# Shaping a minibinder against bacterial ribosomal protein bL27

The starting design is a 90-residue, three-helix minibinder that sits against bL27, a protein of the bacterial large ribosomal subunit.

Target: MASTKSTGSTKLGRDSAAQRLGIKKNHGQGVRSGEIIIRQRGTHYLHGEGVRKGADDTLYAVRDGVVQFIPTRKVRFDRNVRTATIVRVILPAQS

Starting design: GIEAWLAAARAEFDELLPIYEKNARMAKKYRGYNAEEITQALLMRVYMILIEEHGLDPEALTDEERRQLNELFDEFEAEALERFERIMNQ

Here is the predicted structure of the unmutated complex.
């Protein structure tokens, strides 16, 4: 059962939409071990290196680093094609 | 319905695009990260907003709804990629 929020888009004008939805760390942001990266229902985001999935499908960092979103394919709405993105935490290459 | 989803997707994309431009500037510092990846990350976020906040069920879409959403996301992709390439490659 997909969770449908009754509040719709009413919160978009006040805060960043990217930070309110279940995505707690954006692409390219630093993260520490234990921090939540994404809260989700179902596995639209998949855990990769440096990330683990909790029982509620929340993805959290298990090491310090930088969050990287890696699309498994182009975002599509095709029948029988699952849209997913791998989330990993990589070590920073620079400061 | 589909009309509401298309309108919401446009609004969300327009709102998120400048946020992801900021992220693209930060991502320039990390080798192996490119404009295509940031573009798809933005599109994935719009996709998730439609599911979580606007009631879109990807498994329940009609073929016509899928076509219309894919067309719109193709337009989003072209717009976002053009902008992120300018930021990240220059």
């Amino acid at each position: 059962m997909a969770s449908t929020k009754s509040t719709g888009s009413t919160k978009l004008g006040r805060d960043s939409a990217a930070q309110r939805l279940g995505i707690k760390k954006n692409h390219g942001q630093g993260v520490r071990s234990g921090e939540i990266i994404i809260r989700q229902r179902g596995t639209h985001y998949l855990h990769g290196e440096g990330v683990r999935k909790g029982a509620d499908d929340t993805l959290y960092a298990v090491r310090d680093g930088v969050v990287q979103f890696i699309p498994t394919r182009k975002v599509r709405f095709d029948r029988n094609v699952r849209t997913a993105t791998i989330v990993r935490v990589i070590l920073p290459a620079q400061s | 319905g589909i009309e509401a989803w298309l309108a919401a997707a446009r609004a969300e994309f327009d709102e998120l695009l400048p946020i992801y431009e900021k992220n693209a500037r930060m991502a320039k510092k990390y080798r192996g990260y490119n404009a295509e990846e940031i573009t798809q990350a933005l599109l994935m976020r719009v996709y998730m907003i439609l599911i979580e906040e606007h009631g879109l069920d990807p498994e329940a879409l009609t073929d016509e709804e899928r076509r219309q959403l894919n067309e719109l996301f193709d337009e989003f992709e072209a717009e976002a990629l053009e902008r992120f390439e300018r930021i990240m490659n220059q």

Helix 2 runs through the middle of the interface, meeting target L21, N26 and V75. Helix 3 lies against target F77 and forms salt bridges with target K74, R76 and R79, while helix 1 touches target A17 and A18.

All structures and outcomes here are computed, not measured. Each trial makes its swaps in the parent sequence, the best design so far. Residues belong to the binder unless marked as the target's.

## Trial 1

E15 and N23, in helix 1, only graze the target, the first at target D15 and the second at target N26 and H27. Would the E15M/N23L variant bind more weakly than the parent sequence, or more strongly?

Prediction: Probably neither; roughly equal. L23 rests against target H27, and M15 finds no lasting partner. The added contact seems worth little, and neither swap is kept.

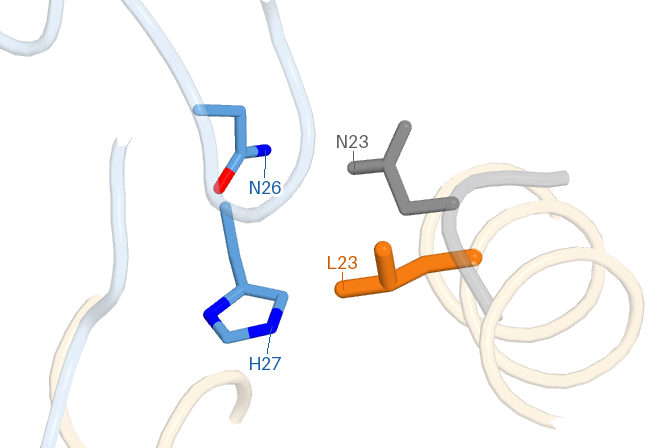
N23L beside target N26 and H27, with the old side chain gray, the new one orange and target residues blue. These views use one predicted model apiece and draw its polar contacts as dashes; some don't hold up in repeat predictions, and the text doesn't count them.

## Trial 2

E12 brushes target A17. Loop residue Y33 lies against target H27 and Q68, hydrogen-bonding to that histidine and the backbone of target F69. Does E12L/Y33L weaken binding?

Prediction: No, binding looks unaffected. L12 still brushes target A17, and L33 keeps only a contact with target H27. The binder shifts position, perhaps offsetting the lost hydrogen bonds. The parent sequence stays.

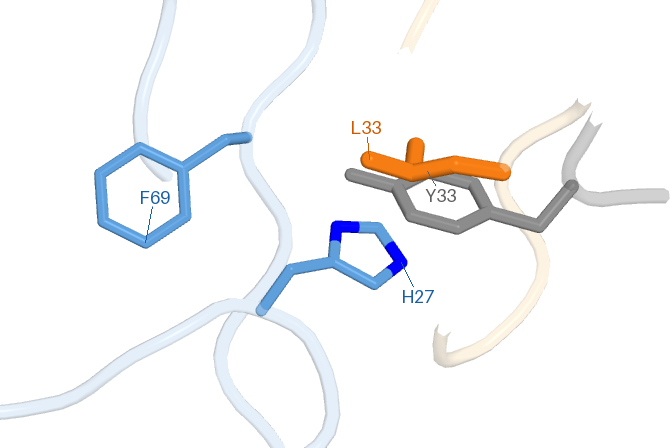
Y33L near target H27 and F69, with the old binder laid onto the new pose.

## Trial 3

In helix 2, R45 touches target A18 and I23 and hydrogen-bonds to target N26, while I49 meets target L21. Does R45Q/I49L raise, lower or preserve binding?

Prediction: It raises it, and both swaps are kept. Q45 retains the hydrogen bond and lies against target L21 and I23, while L49 reaches target A17, R20 and L21. A shorter, neutral amide and leucine's different branching may suit this largely nonpolar patch, though their contributions cannot be separated.

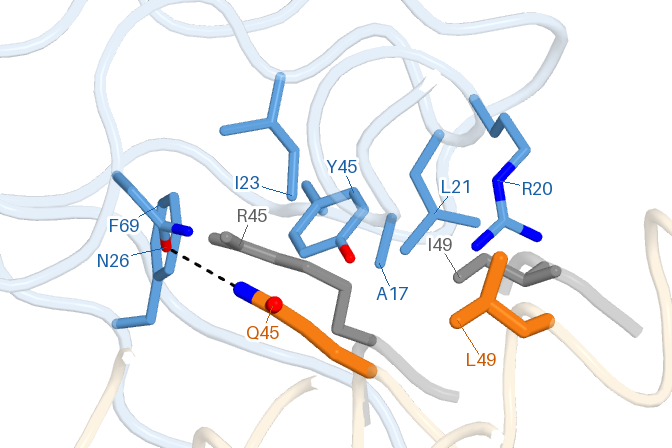
R45Q/I49L among target A17, R20, L21, I23 and N26.

## Trial 4

L50 skims target F77. R66, in helix 3, hydrogen-bonds to that residue's backbone and lies along target F77, D78 and R79. Would L50W/R66M be a gain or a loss for binding?

Prediction: A loss, so both swaps are dropped. W50 and M66 both contact target F77, but L56 no longer does, and methionine cannot supply arginine's hydrogen bond. These losses may outweigh the removal of a like charge near target R79.

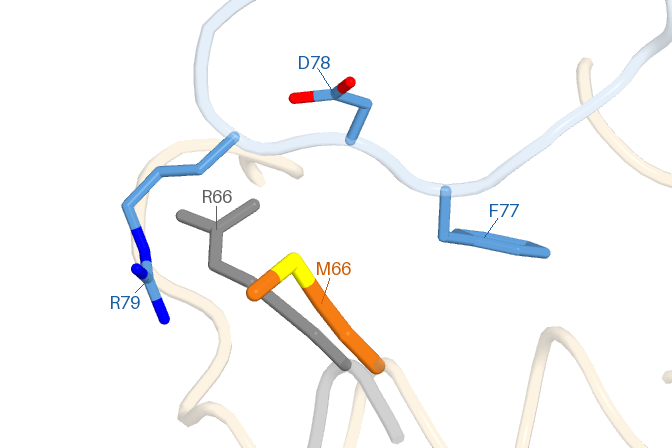
R66M beside target F77, D78 and R79.

## Trial 5

E15 now forms a salt bridge with target R20, as D74 does with target R76. Does E15D/D74E raise binding?

Prediction: It doesn't; binding is flat. E74 keeps its bridge, while the shorter D15 loses steady contact, suggesting that its bridge is dispensable in this design. The parent sequence is unchanged.

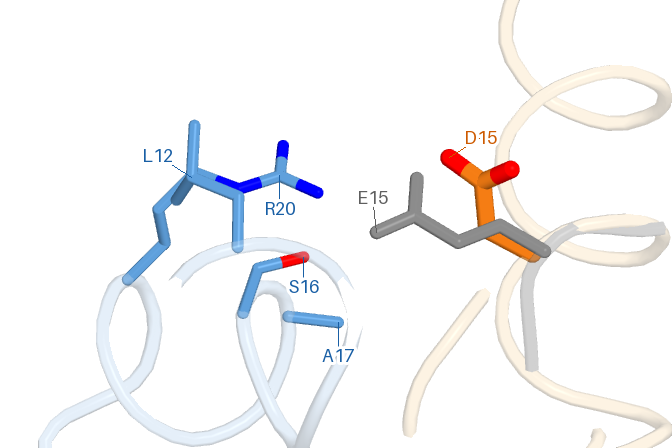
E15D near target S16, A17 and R20.

## Trial 6

Loop residue K29 grazes target A93, and Y47 in helix 2 rests on target V75 and F77. Would the K29N/Y47F variant bind more weakly or more strongly?

Prediction: More strongly, most likely, and it becomes the parent sequence. N29 makes a backbone-to-backbone hydrogen bond with target A93. F47 keeps the ring's contacts and adds target T83. A better-seated loop, a better-fitting ring or both could be responsible.

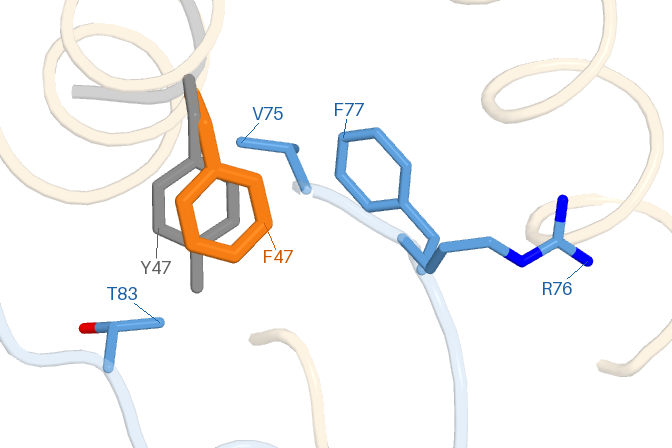
Y47F beside target V75, R76, F77 and T83.

## Trial 7

P18 in helix 1 has no lasting target contact, while L49 nestles among target A17, R20 and L21. Does P18W/L49D weaken binding?

Prediction: Yes, severely, and the pair is discarded. No reliable bound arrangement emerges, so there are no contacts to interpret. Burying a charged aspartate against nonpolar groups is a plausible cost, but W18 may contribute.

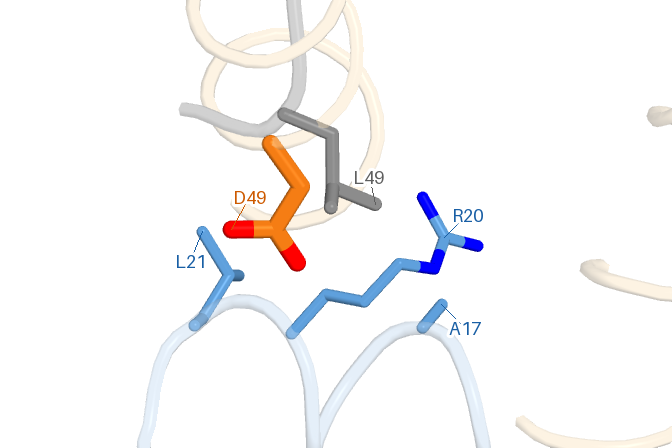
L49D near target A17, R20 and L21, with the variant laid onto the earlier design's pose.

## Trial 8

I19 touches target D15. Q45 contacts target L21, I23 and F69 and hydrogen-bonds to target N26. Does I19E/Q45R raise, lower or preserve binding?

Prediction: It lowers it. E19 gains a hydrogen bond to target N26, but Y20 loses its own, and R45 only skims target I23. Arginine seems to fit here less well than glutamine, although E19 may also disturb the site. Neither swap is kept.

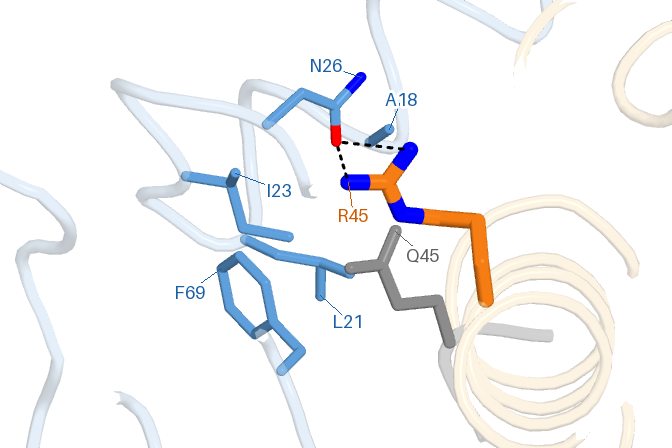
Q45R among target L21, I23, N26 and F69.

## Trial 9

E12 forms a salt bridge with target R20, and L49 contacts target A17, R20 and L21. Would E12D/L49F be a gain or a loss?

Prediction: A loss, and the parent sequence stays. D12 keeps the bridge, but F49 misses target A17, and E15 loses its bonds to target A17 and R20. The bulky ring may unsettle this corner.

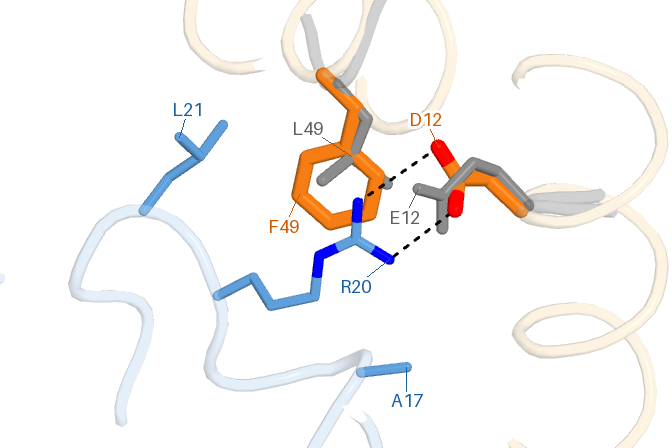
E12D/L49F beside target A17, R20 and L21.

## Trial 10

E15 hydrogen-bonds to target S16 and the backbone of target A17, and pairs with target R20. L43 brushes target V75. Does E15L/L43F raise binding?

Prediction: It doesn't; it lowers it. F43 settles against target V75, but F73 loses that contact, and L15 only grazes target R20. Lost polar bonds or competition between the rings could explain the decline. Both swaps are dropped.

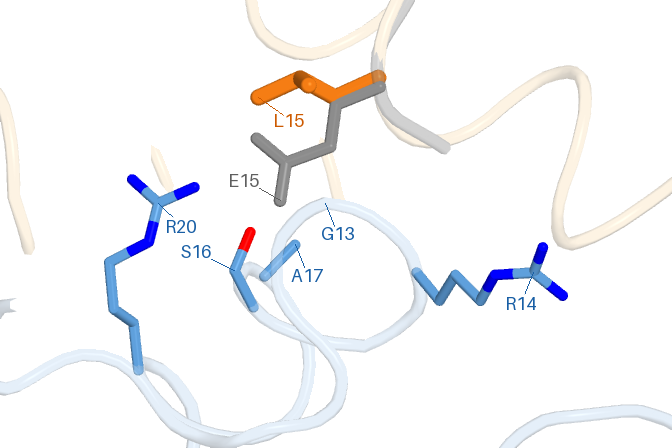
E15L near target S16, A17 and R20.

## Trial 11

L16 and L49 both lean on target A17, with L49 also reaching target R20 and L21. Would the L16I/L49V variant bind more weakly or more strongly?

Prediction: Much more weakly, most likely, so it is set aside. I16 loses steady contact, and V49 retains only target L21. Both new side chains branch close to the backbone, which may fill this patch poorly and generally suits helices less well than leucine.

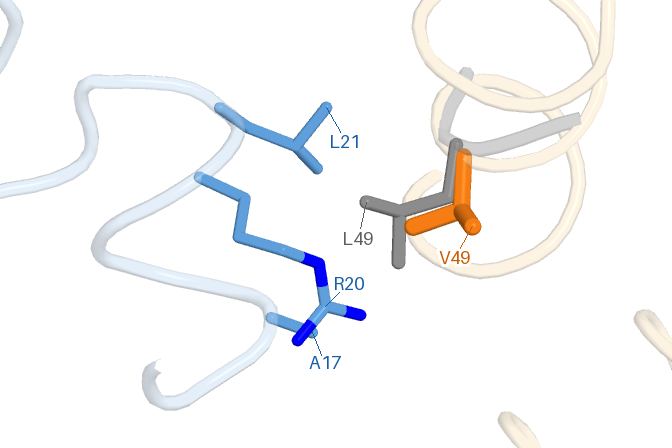
L49V beside target A17, R20 and L21.

## Trial 12

K22 in helix 1 has no regular target partner, and Q40 in helix 2 lightly touches target P71, K74 and V75. Does K22F/Q40Y weaken binding?

Prediction: Yes, greatly, and the parent sequence stands. The binder cannot be placed with confidence, so contacts offer no explanation. Crowding by tyrosine or an exposed phenylalanine are possibilities.

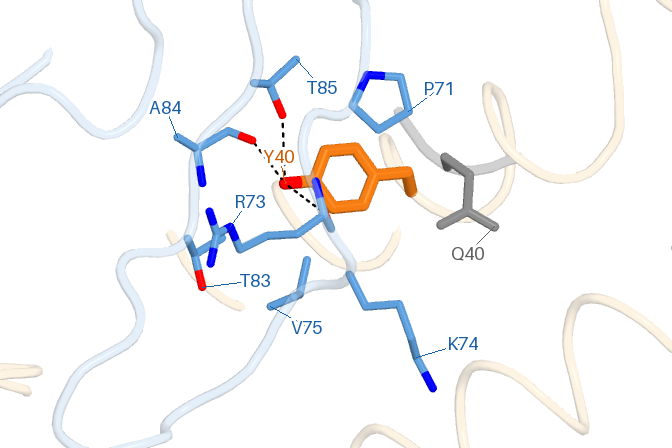
Q40Y near target P71, R73, K74 and V75.

## Trial 13

Q40 skims target P71, K74 and V75, while E52, later in helix 2, rests on target L21. Does Q40M/E52P raise, lower or preserve binding?

Prediction: It lowers it sharply, leaving no dependable model of the complex. Proline lacks the backbone hydrogen that a helix uses for bonding, making P52 the likelier cause, though it is not tested alone. Neither swap is kept.

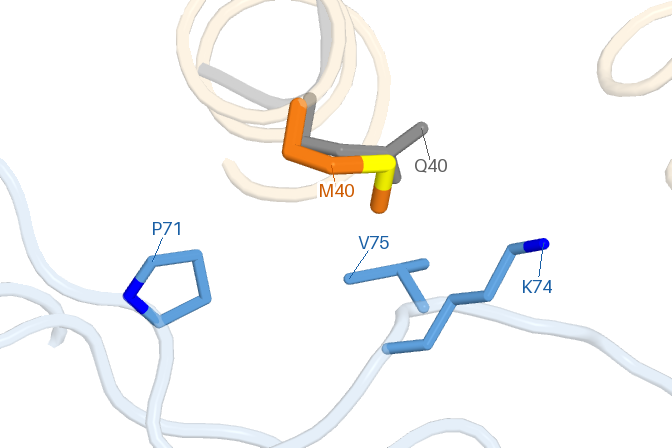
Q40M beside target P71, K74 and V75.

## Trial 14

E15 makes polar bonds with target S16, A17 and R20. M44, midway along helix 2, contacts target P71, V75 and T83. Would E15I/M44L be a gain or a loss?

Prediction: A large loss, and the pair is discarded. The binder's placement becomes uncertain, leaving the cause unclear. Leucine may not fit where flexible methionine does, and isoleucine cannot reproduce glutamate's bonds.

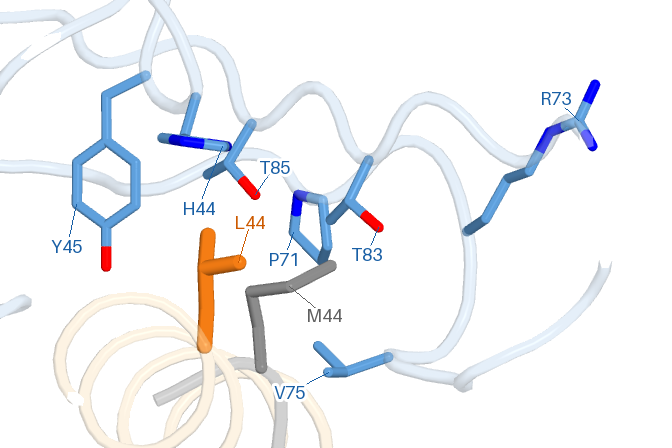
M44L among target H44, Y45, P71, V75 and T83.

## Trial 15

In helix 2, I38 grazes target H27, and M48 lies against target L21 and H44. Does I38A/M48E raise binding?

Prediction: It does, by a wide margin, and both swaps join the parent sequence. Local contacts explain little: A38 still grazes target H27, and E48 keeps only target L21. Elsewhere, N23, A27 and Y30 gain contacts with target Q29, V66 and G65, respectively. Small alanine may let that region settle closer, and glutamate may suit the positively charged target.

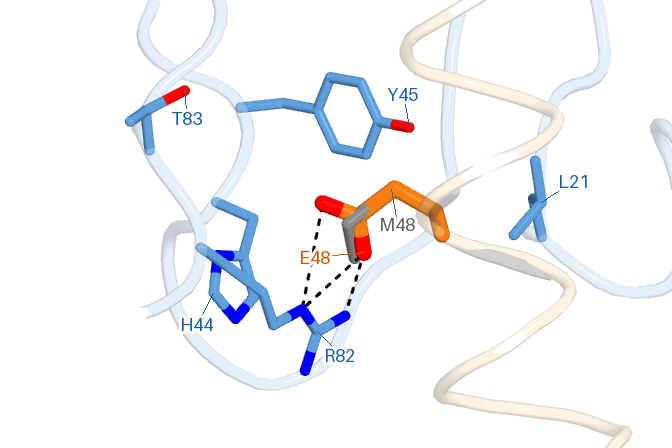
M48E near target L21, H44, Y45 and R82.

## Trial 16

Y33 touches target H27 and I90. N70, in helix 3, contacts target R76 and F77 and hydrogen-bonds to the latter's backbone. Would the Y33L/N70W variant bind more weakly or more strongly?

Prediction: Far more weakly, most likely, so it is dropped. L33 adds target V66 and Q68, but nearby A27, Y30 and R31 lose contacts. W70 touches only target F77, without the hydrogen bond. Since Y33L is tolerated in trial 2, suspicion falls on N70W, although the parent sequence differs.

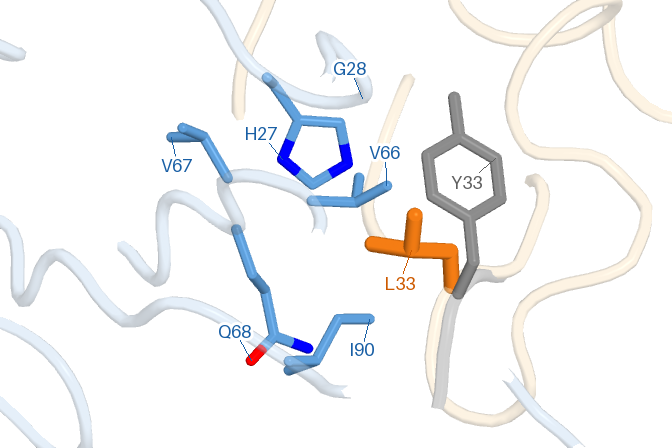
Y33L among target H27, V66, Q68 and I90.

## Trial 17

The Y33 ring meets target H27 and I90, and the F47 ring meets target V75 and F77. Does Y33A/F47L weaken binding?

Prediction: Yes, it does. L47 keeps the same partners, whereas A33 merely brushes target Q68. Lost bulk in the loop is a plausible cause, though leucine may also fit less snugly. The parent sequence stays.

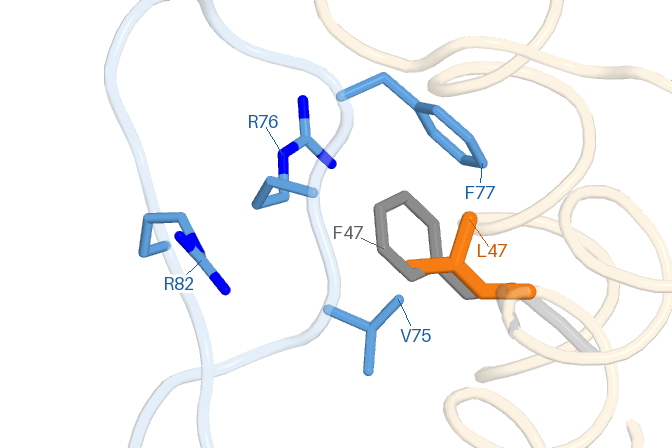
F47L beside target V75, R76, F77 and R82.

## Trial 18

Y20, in helix 1, hydrogen-bonds to target N26 and lies against it and target H27. E77 forms a salt bridge with target K74. Does Y20T/E77D raise, lower or preserve binding?

Prediction: It lowers it, and neither swap is kept. D77 holds the bridge, but T20 has no lasting contact, and E15 lets go of target A17. Threonine is probably too short to stand in for tyrosine.

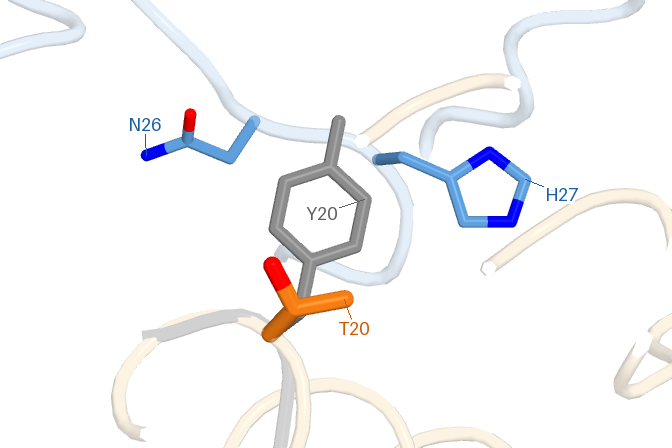
Y20T near target N26 and H27.

## Trial 19

Q40 now rests on target P71, and F47 on target V75 and F77. Would Q40M/F47Q be a gain or a loss?

Prediction: Neither one, so the parent sequence stands. Both new residues keep those partners. Q47 adds a hydrogen bond to the backbone of target R76, perhaps offsetting the one Y20 loses with target N26. Tolerance of M40 also points toward proline as the problem in trial 13.

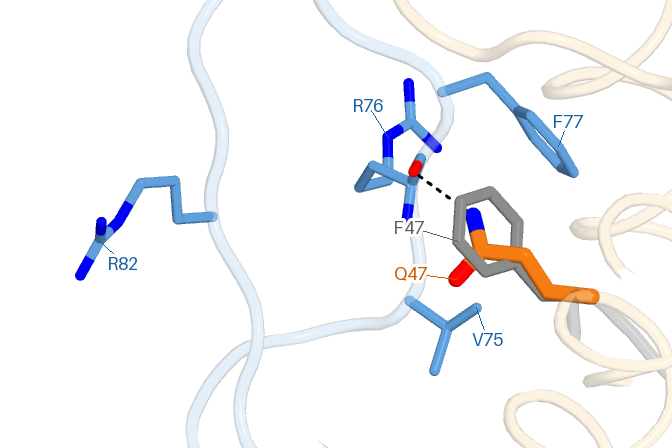
F47Q beside target V75, R76, F77 and R82.

## The resulting design and what bL27 favors

The best design comes from trial 15. It carries K29N/I38A/R45Q/Y47F/M48E/I49L and is predicted to bind far better than the start.

Final design: GIEAWLAAARAEFDELLPIYEKNARMAKNYRGYNAEEATQALLMQVFELLIEEHGLDPEALTDEERRQLNELFDEFEAEALERFERIMNQ

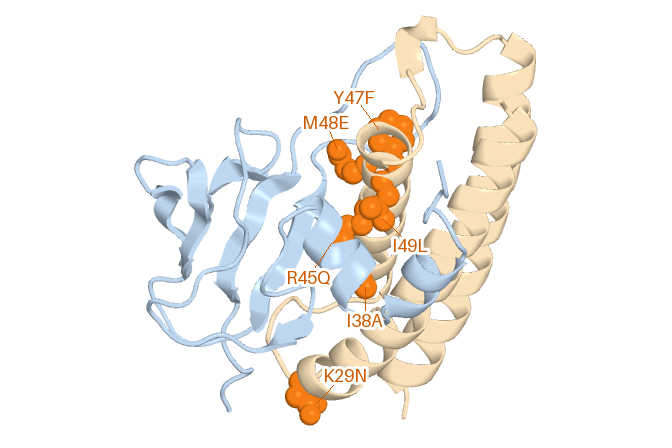
The whole final complex, with the target pale blue, the binder pale orange and side chains that differ from the start as orange spheres.

Around target A17, R20 and L21, the predictions favor leucines at binder positions 16 and 49, with acidic side chains nearby to meet the arginine. Near target N26 and H27, they favor neutral glutamine at 45, tyrosine at 20 and a substantial side chain at 33. Alanine at 38 with glutamate at 48 gives the largest predicted gain, and asparagine at 29 with phenylalanine at 47 also helps, the credit in each case belonging to the pair.

Target V75 and F77 draw a largely nonpolar cover from M44, F47, L56, L61, L69 and F73, although glutamine can serve at 47 alongside M40. At its edge, the predictions favor R66 and N70, which hydrogen-bond to the target backbone, while acids at 74 and 77 pair with target R76 and K74.

With the caution that every swap comes paired with another, the predictions argue against proline in helix 2, a charged, aromatic or smaller residue at 49, leucine at 44, and new aromatic bulk at 40, 43, 50 or 70.